The target is the Mob1-like protein from Giardia: MPAAKTRTIKVTKTDKGGLQELTVEELKDLFQDFIPGDIMDSVTLPPGEDLNEWLAVNVYEFFESIQLIYSTCEKVCNEKAITCVEMNAGENCKYLWQDGRVYKKPTPVTAPMYITLLFQWVQGQLEDEAIFPTSPTTPLPKEFPKIVRNIFRRLFRVYAHIFMCHYGTLVEKNIAQTFNTCLKHFLLFVREFQLIEANELEPLRIILDKI

The starting binder is a 126-residue nanobody (VHH): EVQLVESGGGLVQPGGSLRLSCAASGFTFSGYNMYWVRQAPGKGLEWVATIDHAYDLIYYVDSVKGRFTISRDNAKKSLYLQMNSLRAEDTAVYYCARRAVGRKGFVPVGGRLFYRGQGTLVTVSS

Co-folded model of the target and the binder:
């Protein structure tokens, strides 16, 4: 095991509802309040349904939910915030953007730019008839499982950034319980279908035993 | 079999109100986000509102914000749309919708695939 490091996420909060610095230990403790209900009703493959079709519909659902949640953080996720000058899931996890088009090499960009590019990329995947055909007679591509895993891996980074860098904003806006539930749902879905490798989940390792 | 049955449509004057209902069966209702979509005469399907299954997140198309309220009752497997301050441009067939699993029995709305019911007609006119 590499030497353990305490990860610190700087979140500033003021009487006016600004950001607050939260330690990794504080974030772990805050990830415990969930909306009541059986999340597994929305995770397990429904009887008689095709796995890839189930994955396809849930890409849309998770993408829609995370866009809405991120919209509550847009005003604070900007170049003025020290935690957003580069895309990250905490000090020990930086993400570089690469899309094989404009960004052919791994490129550091700000958190808001990264998330904008990521959402545009996911939207582009979902609009591509070669990947997500609308006709019931057109089969999903042979590469569909790999494409879906890549979408989930990238969406995870948005969840991780919000959790590590903007949790104080979620508390201030009274949506922390909602976000906790959404993140738990995402992580349970990823676990159920083995969509993301354990090393890529590392930024959120501190909460994986709570789901 | 997935079934969605809408009701509550009718003729109403501008500024009036209607409450639409949707009875769902054939799936675990509490496990799915639910949607209202509509189709105005001669137009394509338009997304109107979403209510998620677990997060209490609700969002609307801009043209109905502040006037329409989506709600659900998981115990009754029912979805609702309260429509206030109705305008002529709200005239449409309104559909209760769930995201499709697989591509059988679906309709596209903005690149998304949905199961929907038969719809209920809302006419807003003097």
């Amino acid at each position: 095991m590499p030497a353990a490091k305490t990860r610190t996420i700087k979140v500033t909060k003021t009487d006016k509802g600004g950001l607050q610095e939260l330690t990794v230990e504080e974030l772990k403790d805050l990830f415990q309040d969930f909306i009541p209900g059986d999340i597994m009703d929305s995770v397990t493959l429904p009887p008689g349904e095709d796995l890839n079709e189930w994955l396809a519909v849930n890409v849309y659902e998770f993408f829609e939910s995370i866009q809405l949640i991120y919209s509550t953080c847009e005003k604070v996720c900007n170049e003025k915030a020290i935690t957003c000058v580069e895309m990250n899931a905490g000090e020990n996890c930086k993400y570089l953007w690469q899309d094989g088009r404009v960004y052919k090499k791994p490129t550091p960009v700000t958190a808001p730019m990264y998330i904008t590019l990521l959402f545009q990329w996911v939207q582009g995947q979902l609009e591509d008839e070669a990947i997500f055909p609308t006709s019931p007679t057109t089969p999903l591509p042979k590469e569909f499982p790999k494409i879906v895993r890549n979408i989930f891996r990238r969406l995870f980074r948005v969840y991780a950034h919000i959790f590590m860098c903007h949790y104080g904003t979620l508390v201030e806006k009274n949506i922390a319980q909602t976000f906790n539930t959404c993140l738990k749902h995402f992580l349970l879905f990823v676990r159920e279908f083995q969509l993301i490798e354990a090393n890529e989940l590392e930024p959120l390792r501190i909460i994986l035993d709570k789901i | 079999e997935v079934q969605l049955v809408e009701s509550g449509g009718g003729l109403v004057q501008p500024g009036g109100s209607l409450r639409l209902s949707c009875a769902a069966s054939g799936f675990t209702f509490s496990g799915y986000n639910m949607y209202w979509v509509r189709q105005a005469p001669g137009k394509g399907l338009e997304w109107v509102a979403t209510i998620d299954h677990a997060y209490d997140l609700i969002y609307y198309v801009d043209s109905v914000k502040g006037r329409f309220t989506i709600s659900r009752d998981n115990a009754k497997k029912s979805l609702y749309l309260q429509m206030n301050s109705l305008r002529a441009e709200d005239t449409a067939v309104y559909y209760c919708a769930r995201r499709a699993v697989g591509r059988k029995g679906f309709v596209p709305v903005g690149g998304r695939l949905f199961y929907r019911g038969q719809g209920t007609l809302v006419t807003v006119s003097s």

The site is largely helical and acidic. Target Asp41, Glu53, Glu61 and Glu64 accompany packing surfaces such as Trp54, Val57, Tyr60 and Leu68, and a target loop at Pro133 to Leu140 meets the binder's CDR3. Numbering is sequential along each chain, with no antibody scheme.

All structures and binding outcomes here are computer predictions, not measurements. Mutations are always in the binder, and each design is compared with its parent, the best design up to that point.

## Tyr55Trp and Gly102Glu

For Tyr55Trp with Gly102Glu, the predicted verdict is strongly detrimental. In the parent, CDR2 Tyr55 only grazes target Ile35, and CDR3 Gly102 grazes target Glu53. The variant cannot be placed reliably, so crowding by tryptophan and repulsion between glutamates are only possibilities.

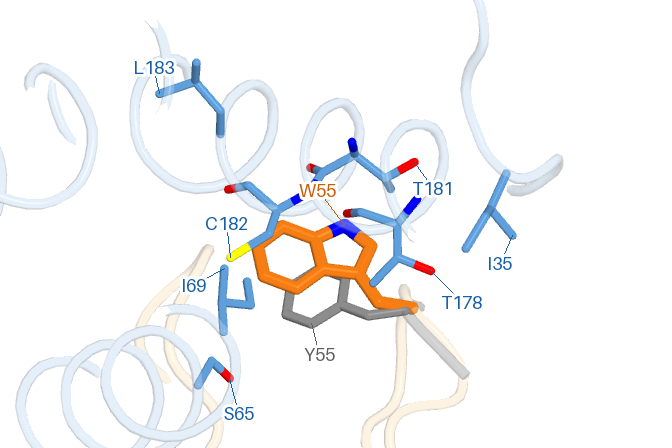
Tyr55Trp laid onto the parent's pose near target Ile35, Thr178 and Cys182, with the old side chain gray, the new one orange and target residues blue. The close-ups each come from a single predicted structure, whose polar contacts are dashed; the text goes by what most predictions agree on, which may be fewer bonds.

## Tyr55Leu

Taking Tyr55Leu alone, predicted binding worsens. Again no dependable binding geometry emerges, and the tyrosine's faint contact with target Ile35 does not explain why.

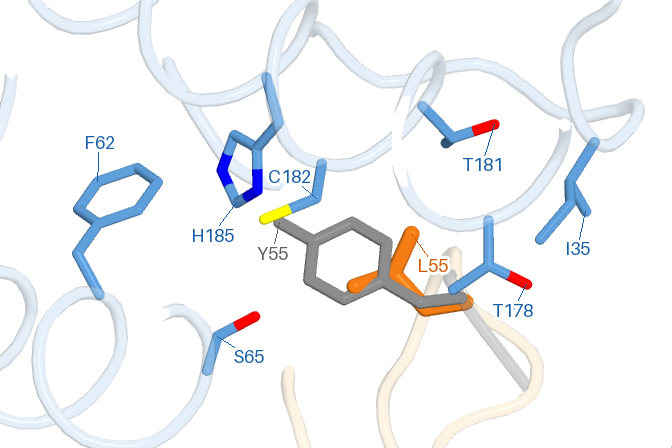
Tyr55Leu near target Ile35, Phe62 and Thr178.

## Arg103Lys and Arg112Tyr

Two mutations go into CDR3, Arg103Lys and Arg112Tyr, and the computed outcome is a large improvement. Lys103 keeps the salt bridge to target Glu53 but gives up arginine's hydrogen bonds to the target loop backbone. Tyr112 still lies against target Tyr60, trading a salt bridge with target Glu64 for a hydrogen bond to target Gln123.

The binder also shifts, bringing its Tyr32, His53 and Val101 to target Val57, Ser42 and Ala56 respectively, while two hydrogen bonds to target Glu61 disappear. The new seating may explain the gain. Both mutations carry forward.

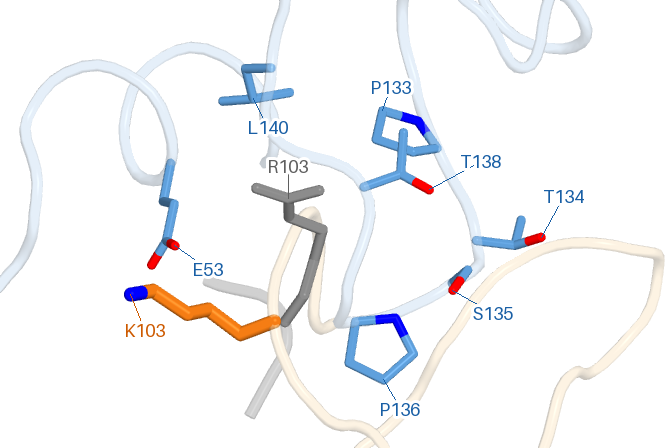
Arg103Lys with target Glu53, Ser135 and Thr138.

## Val101Thr

Modelled next is Val101Thr, which appears to impair binding severely. This CDR3 valine rests on target Ala56, Val57 and Tyr60. Threonine keeps only Val57 of these, touching target Glu53 and hydrogen bonding to target Glu49 instead. Since the side chains are similar in size, the patch probably prefers a methyl to a hydroxyl.

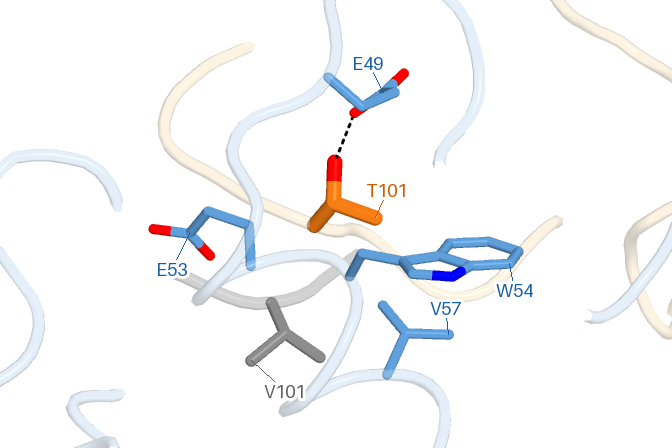
Val101Thr, with the parent laid onto the new pose, near target Glu49, Glu53 and Val57.

## Tyr35Asn and Tyr112Ile

Tyr35Asn plus Tyr112Ile on this target: a large predicted impairment. CDR1 Tyr35 hydrogen bonds to target Glu64 in the parent, and Tyr112 reaches target Tyr60 and Gln123. Neither replacement holds a lasting contact, plausibly because both are too short.

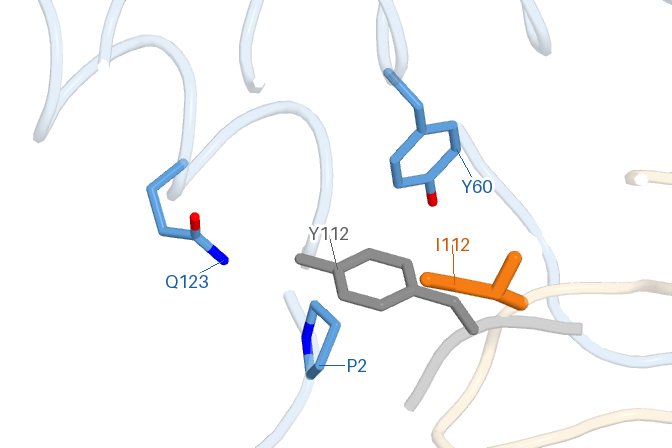
Tyr112Ile near target Tyr60 and Gln123.

## Asp56Ala

The computed verdict on Asp56Ala in CDR2 is beneficial. Aspartate leans on target Ile35, whereas alanine sits against target Thr181 and its backbone hydrogen bonds to target Thr178. Removing a carboxylate from beside a hydrophobic residue, on an already acidic site, likely lets the loop settle. This design becomes the parent.

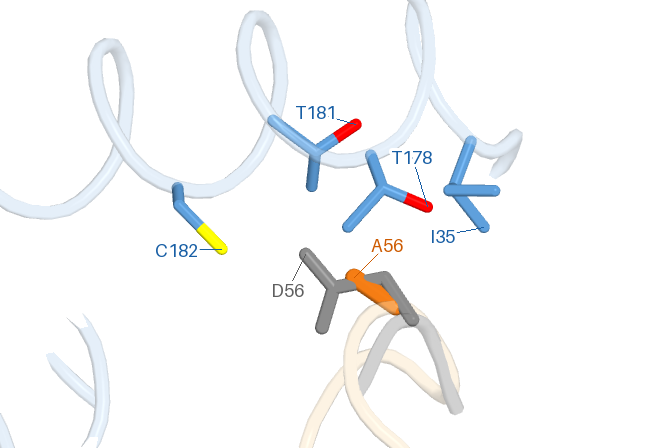
Asp56Ala with target Ile35, Thr178 and Thr181.

## Lys103Arg and Tyr112Leu

With Lys103Arg and Tyr112Leu together, modelled binding worsens. Leu112 preserves the contact with target Tyr60. Where lysine only touches target Glu53, Arg103 forms a salt bridge and bonds to the backbone of target Pro133, Ser135 and Thr138. However, binder Tyr32, Tyr35 and Val101 each lose a contact, so reaching the loop from here may compromise the fit elsewhere.

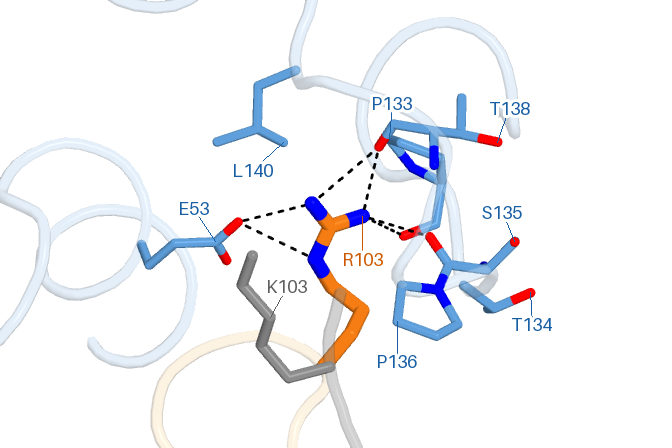
Lys103Arg with target Glu53, Pro133, Ser135 and Thr138.

## Asn33His and His53Arg

The binder receives Asn33His in CDR1 and His53Arg in CDR2, and the predicted outcome is a steep decline. Position 33 stays against target Glu61. Arg53 gains a salt bridge to that glutamate but loses histidine's packing with target Ile39 and hydrogen bond to target Ser42. Binder Ala56 also leaves target Thr178 and Thr181, suggesting that the larger residues unseat CDR2.

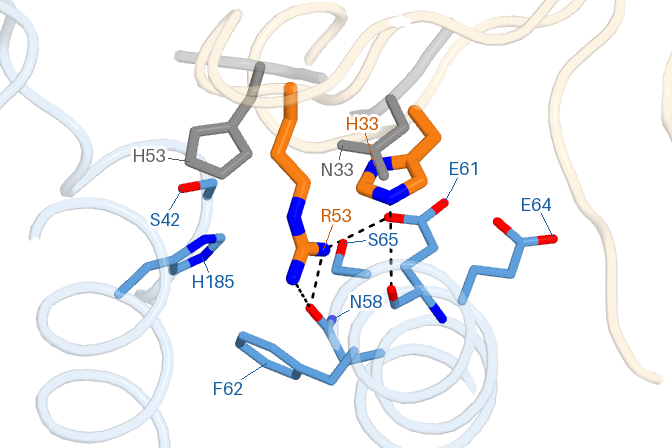
His53Arg and Asn33His near target Ser42, Asn58, Glu61 and His185.

## Leu57Lys and Tyr59Phe

Here the model takes Leu57Lys with Tyr59Phe, both in CDR2, and predicts much weaker binding. Either ring at 59 touches target Leu68. Leu57 nestles among target Ser65, Thr178 and Cys182, but lysine retains only Ser65 and the binder moves. A charge in that niche is the likelier culprit, though it is not tested alone.

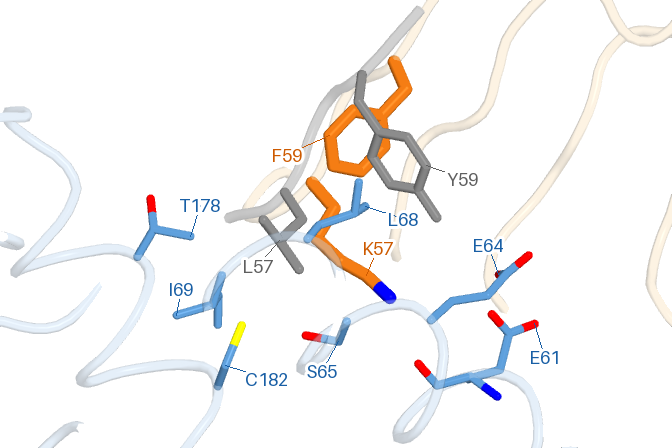
Leu57Lys and Tyr59Phe with target Ser65, Leu68, Thr178 and Cys182.

## Leu57Gln and Ala100Trp

Leu57Gln with Ala100Trp: a large expected loss of binding. Gln57 hydrogen bonds to target Ser65 and keeps target Cys182, but loses target Thr178. CDR3 Ala100 just brushes target Val57, and tryptophan finds no stable partner. Either polarity at 57 or unused bulk at 100 could be responsible.

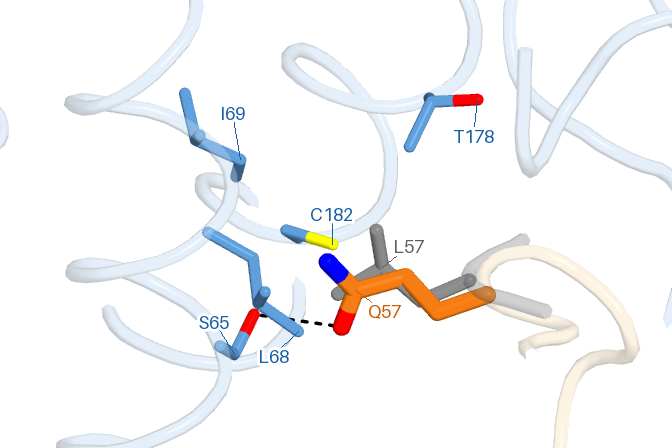
Leu57Gln among target Ser65, Thr178 and Cys182.

## Tyr112Leu

For Tyr112Leu alone, the predicted verdict is inconsequential, and the parent keeps tyrosine. Both side chains lie against target Tyr60, so the ring seems dispensable. This points to Lys103Arg as the costly half of the earlier pair.

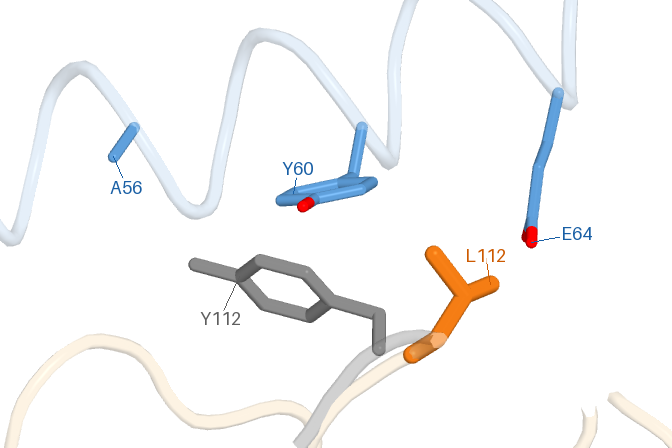
Tyr112Leu near target Ala56, Tyr60 and Glu64.

## Gly31His and Lys103Phe

When Gly31His accompanies Lys103Phe, computed binding worsens greatly. CDR1 Gly31 skims target Asp41, Ser42 and Trp54. Histidine packs against all three and adds hydrogen bonds, yet binder Thr28 and Ser30 lose target Asp41. Phe103 meanwhile leaves target Glu53 for target Pro136. Both a displaced CDR1 and the lost positive charge may contribute.

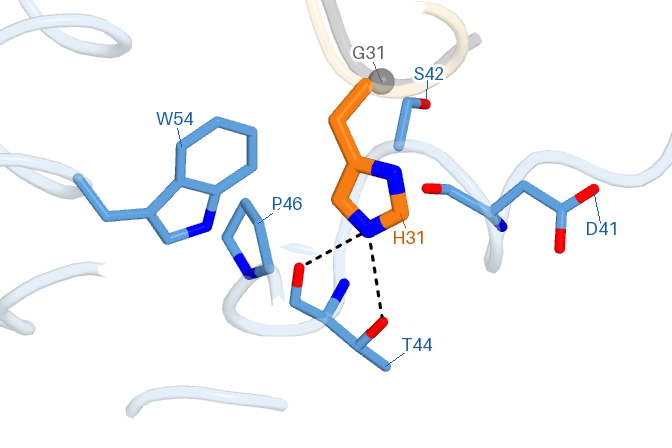
Gly31His with target Asp41, Thr44, Pro46 and Trp54.

## Leu57Asn and Tyr112Ile

This design makes Leu57Asn and Tyr112Ile, and the result is a sharp decline in predicted binding. Ile112 maintains contact with target Tyr60. Asn57 exchanges leucine's packing for a hydrogen bond to target Ser65, and the binder repositions. That again suggests a need for nonpolar bulk at 57, although isoleucine may share the blame.

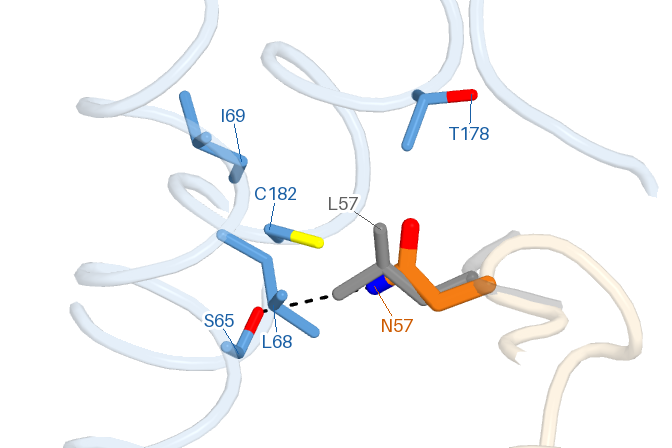
Leu57Asn near target Ser65, Thr178 and Cys182.

## Gly31Glu and Tyr32Ala

Modelled together, Gly31Glu and Tyr32Ala appear to impair binding badly. Glu31 puts a negative charge near target Asp41, and Ala32 removes the ring covering target Trp54 and Val57. The binder shifts, with Thr28 and Ser30 releasing target Asp41. New contacts from binder Tyr55 around target Thr178 apparently cannot compensate.

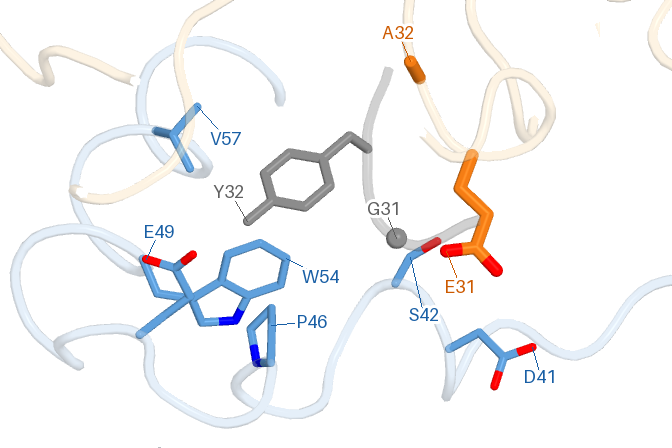
Tyr32Ala and Gly31Glu near target Asp41, Trp54 and Val57.

## Gly31Ser and Ala56Asp

Gly31Ser plus Ala56Asp: a large computed impairment. Asp56 abandons target Thr178 and Thr181 for target Ile35, undoing a favorable mutation. Ser31 bonds to the backbone of target Asp41, but binder Thr28 and Ser30 lose that residue. The same loss accompanies histidine and glutamate at 31, suggesting that glycine lets CDR1 lie close.

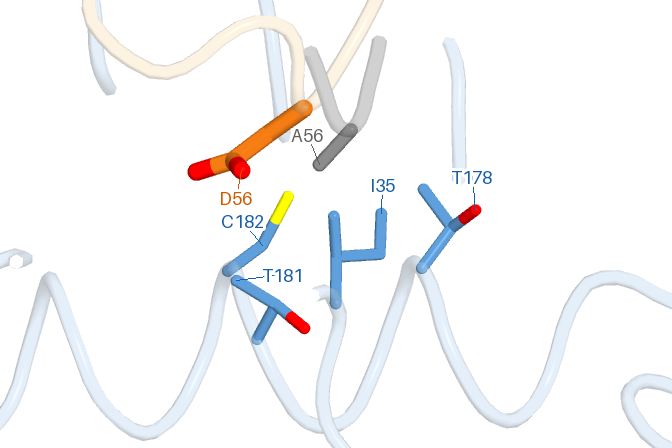
Ala56Asp with target Ile35, Thr178 and Thr181.

## Gly102Arg and Tyr112Arg

The modelled verdict on Gly102Arg with Tyr112Arg is beneficial. Gly102 hardly reaches the target loop. Arginine lies along target Glu53, Thr134 and Leu140 and hydrogen bonds to the backbone of target Pro133, Ser135 and Thr138. Arg103 makes those same bonds in an earlier design, but 102 may offer a better approach.

Arg112 trades packing against target Tyr60 for a salt bridge to target Glu64. Either arginine could drive the gain on this acidic surface, and both carry forward.

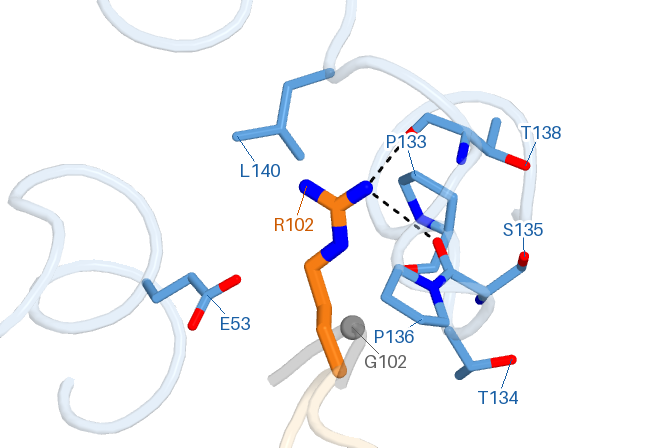
Gly102Arg with target Glu53, Pro133, Ser135, Thr138 and Leu140.

## Thr28Glu and Arg102Met

With Thr28Glu and Arg102Met, predicted binding worsens sharply. CDR1 Glu28 loses threonine's contact with target Asp41, perhaps through repulsion. Met102 still touches target Glu53 and Leu140, but lacks arginine's charge and its hydrogen bond donors for the loop backbone. The two effects cannot be separated.

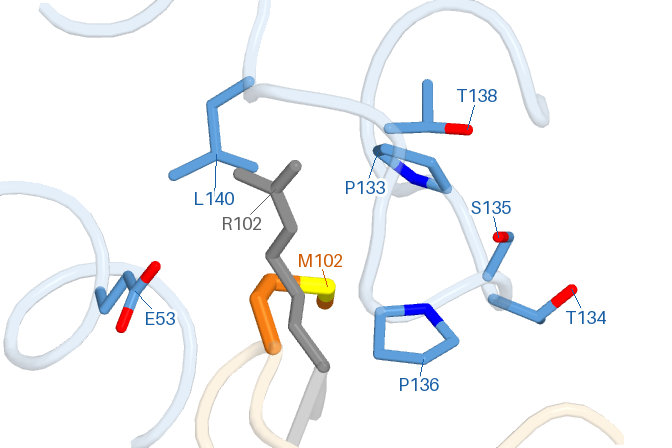
Arg102Met near target Glu53, Pro133 and Leu140.

## What the target wants

The best design is the Gly102Arg and Tyr112Arg variant, predicted to bind far better than the start. Position 112 is back to arginine, so its net mutations are Asp56Ala, Gly102Arg and Arg103Lys: EVQLVESGGGLVQPGGSLRLSCAASGFTFSGYNMYWVRQAPGKGLEWVATIDHAYALIYYVDSVKGRFTISRDNAKKSLYLQMNSLRAEDTAVYYCARRAVRKKGFVPVGGRLFYRGQGTLVTVSS

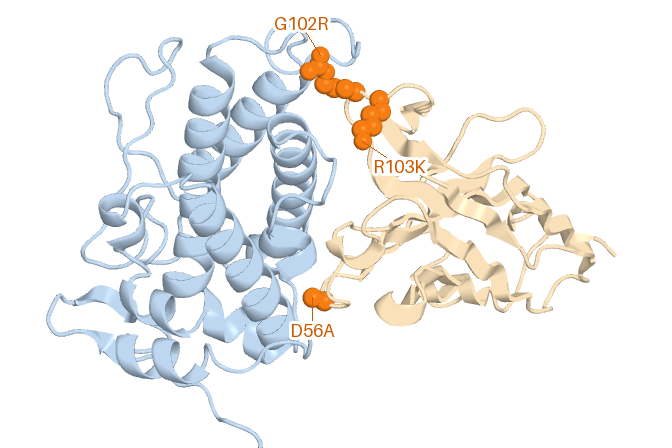
The final complex, with the target pale blue, the binder pale orange and side chains that differ from the start as orange spheres.

The predictions favor a positively charged CDR3. Binder Arg99, never varied, pairs with target Glu61 and Glu64, while Arg102 engages the target loop backbone. Lysine is preferred to arginine at 103, at least with glycine at 102. Position 112 is more permissive: tyrosine and leucine fare alike, and arginine reaches target Glu64.

They also favor compact nonpolar packing on the helices, with binder Val101 against target Ala56, Val57 and Tyr60, and binder Ala56 by target Thr178. Single mutations support both, along with tyrosine over leucine at 55. Paired mutations suggest keeping binder Leu57, Tyr32, Tyr35 and His53, plus Gly31 so that Thr28 and Ser30 can meet target Asp41.

The predictions disfavor designs with acidic residues at binder 28, 31, 56 or 102, or polar ones at 57 or 101. Extra hydrogen bonds at one position are no assurance of improvement, so check what the rest of the interface gives up to make them.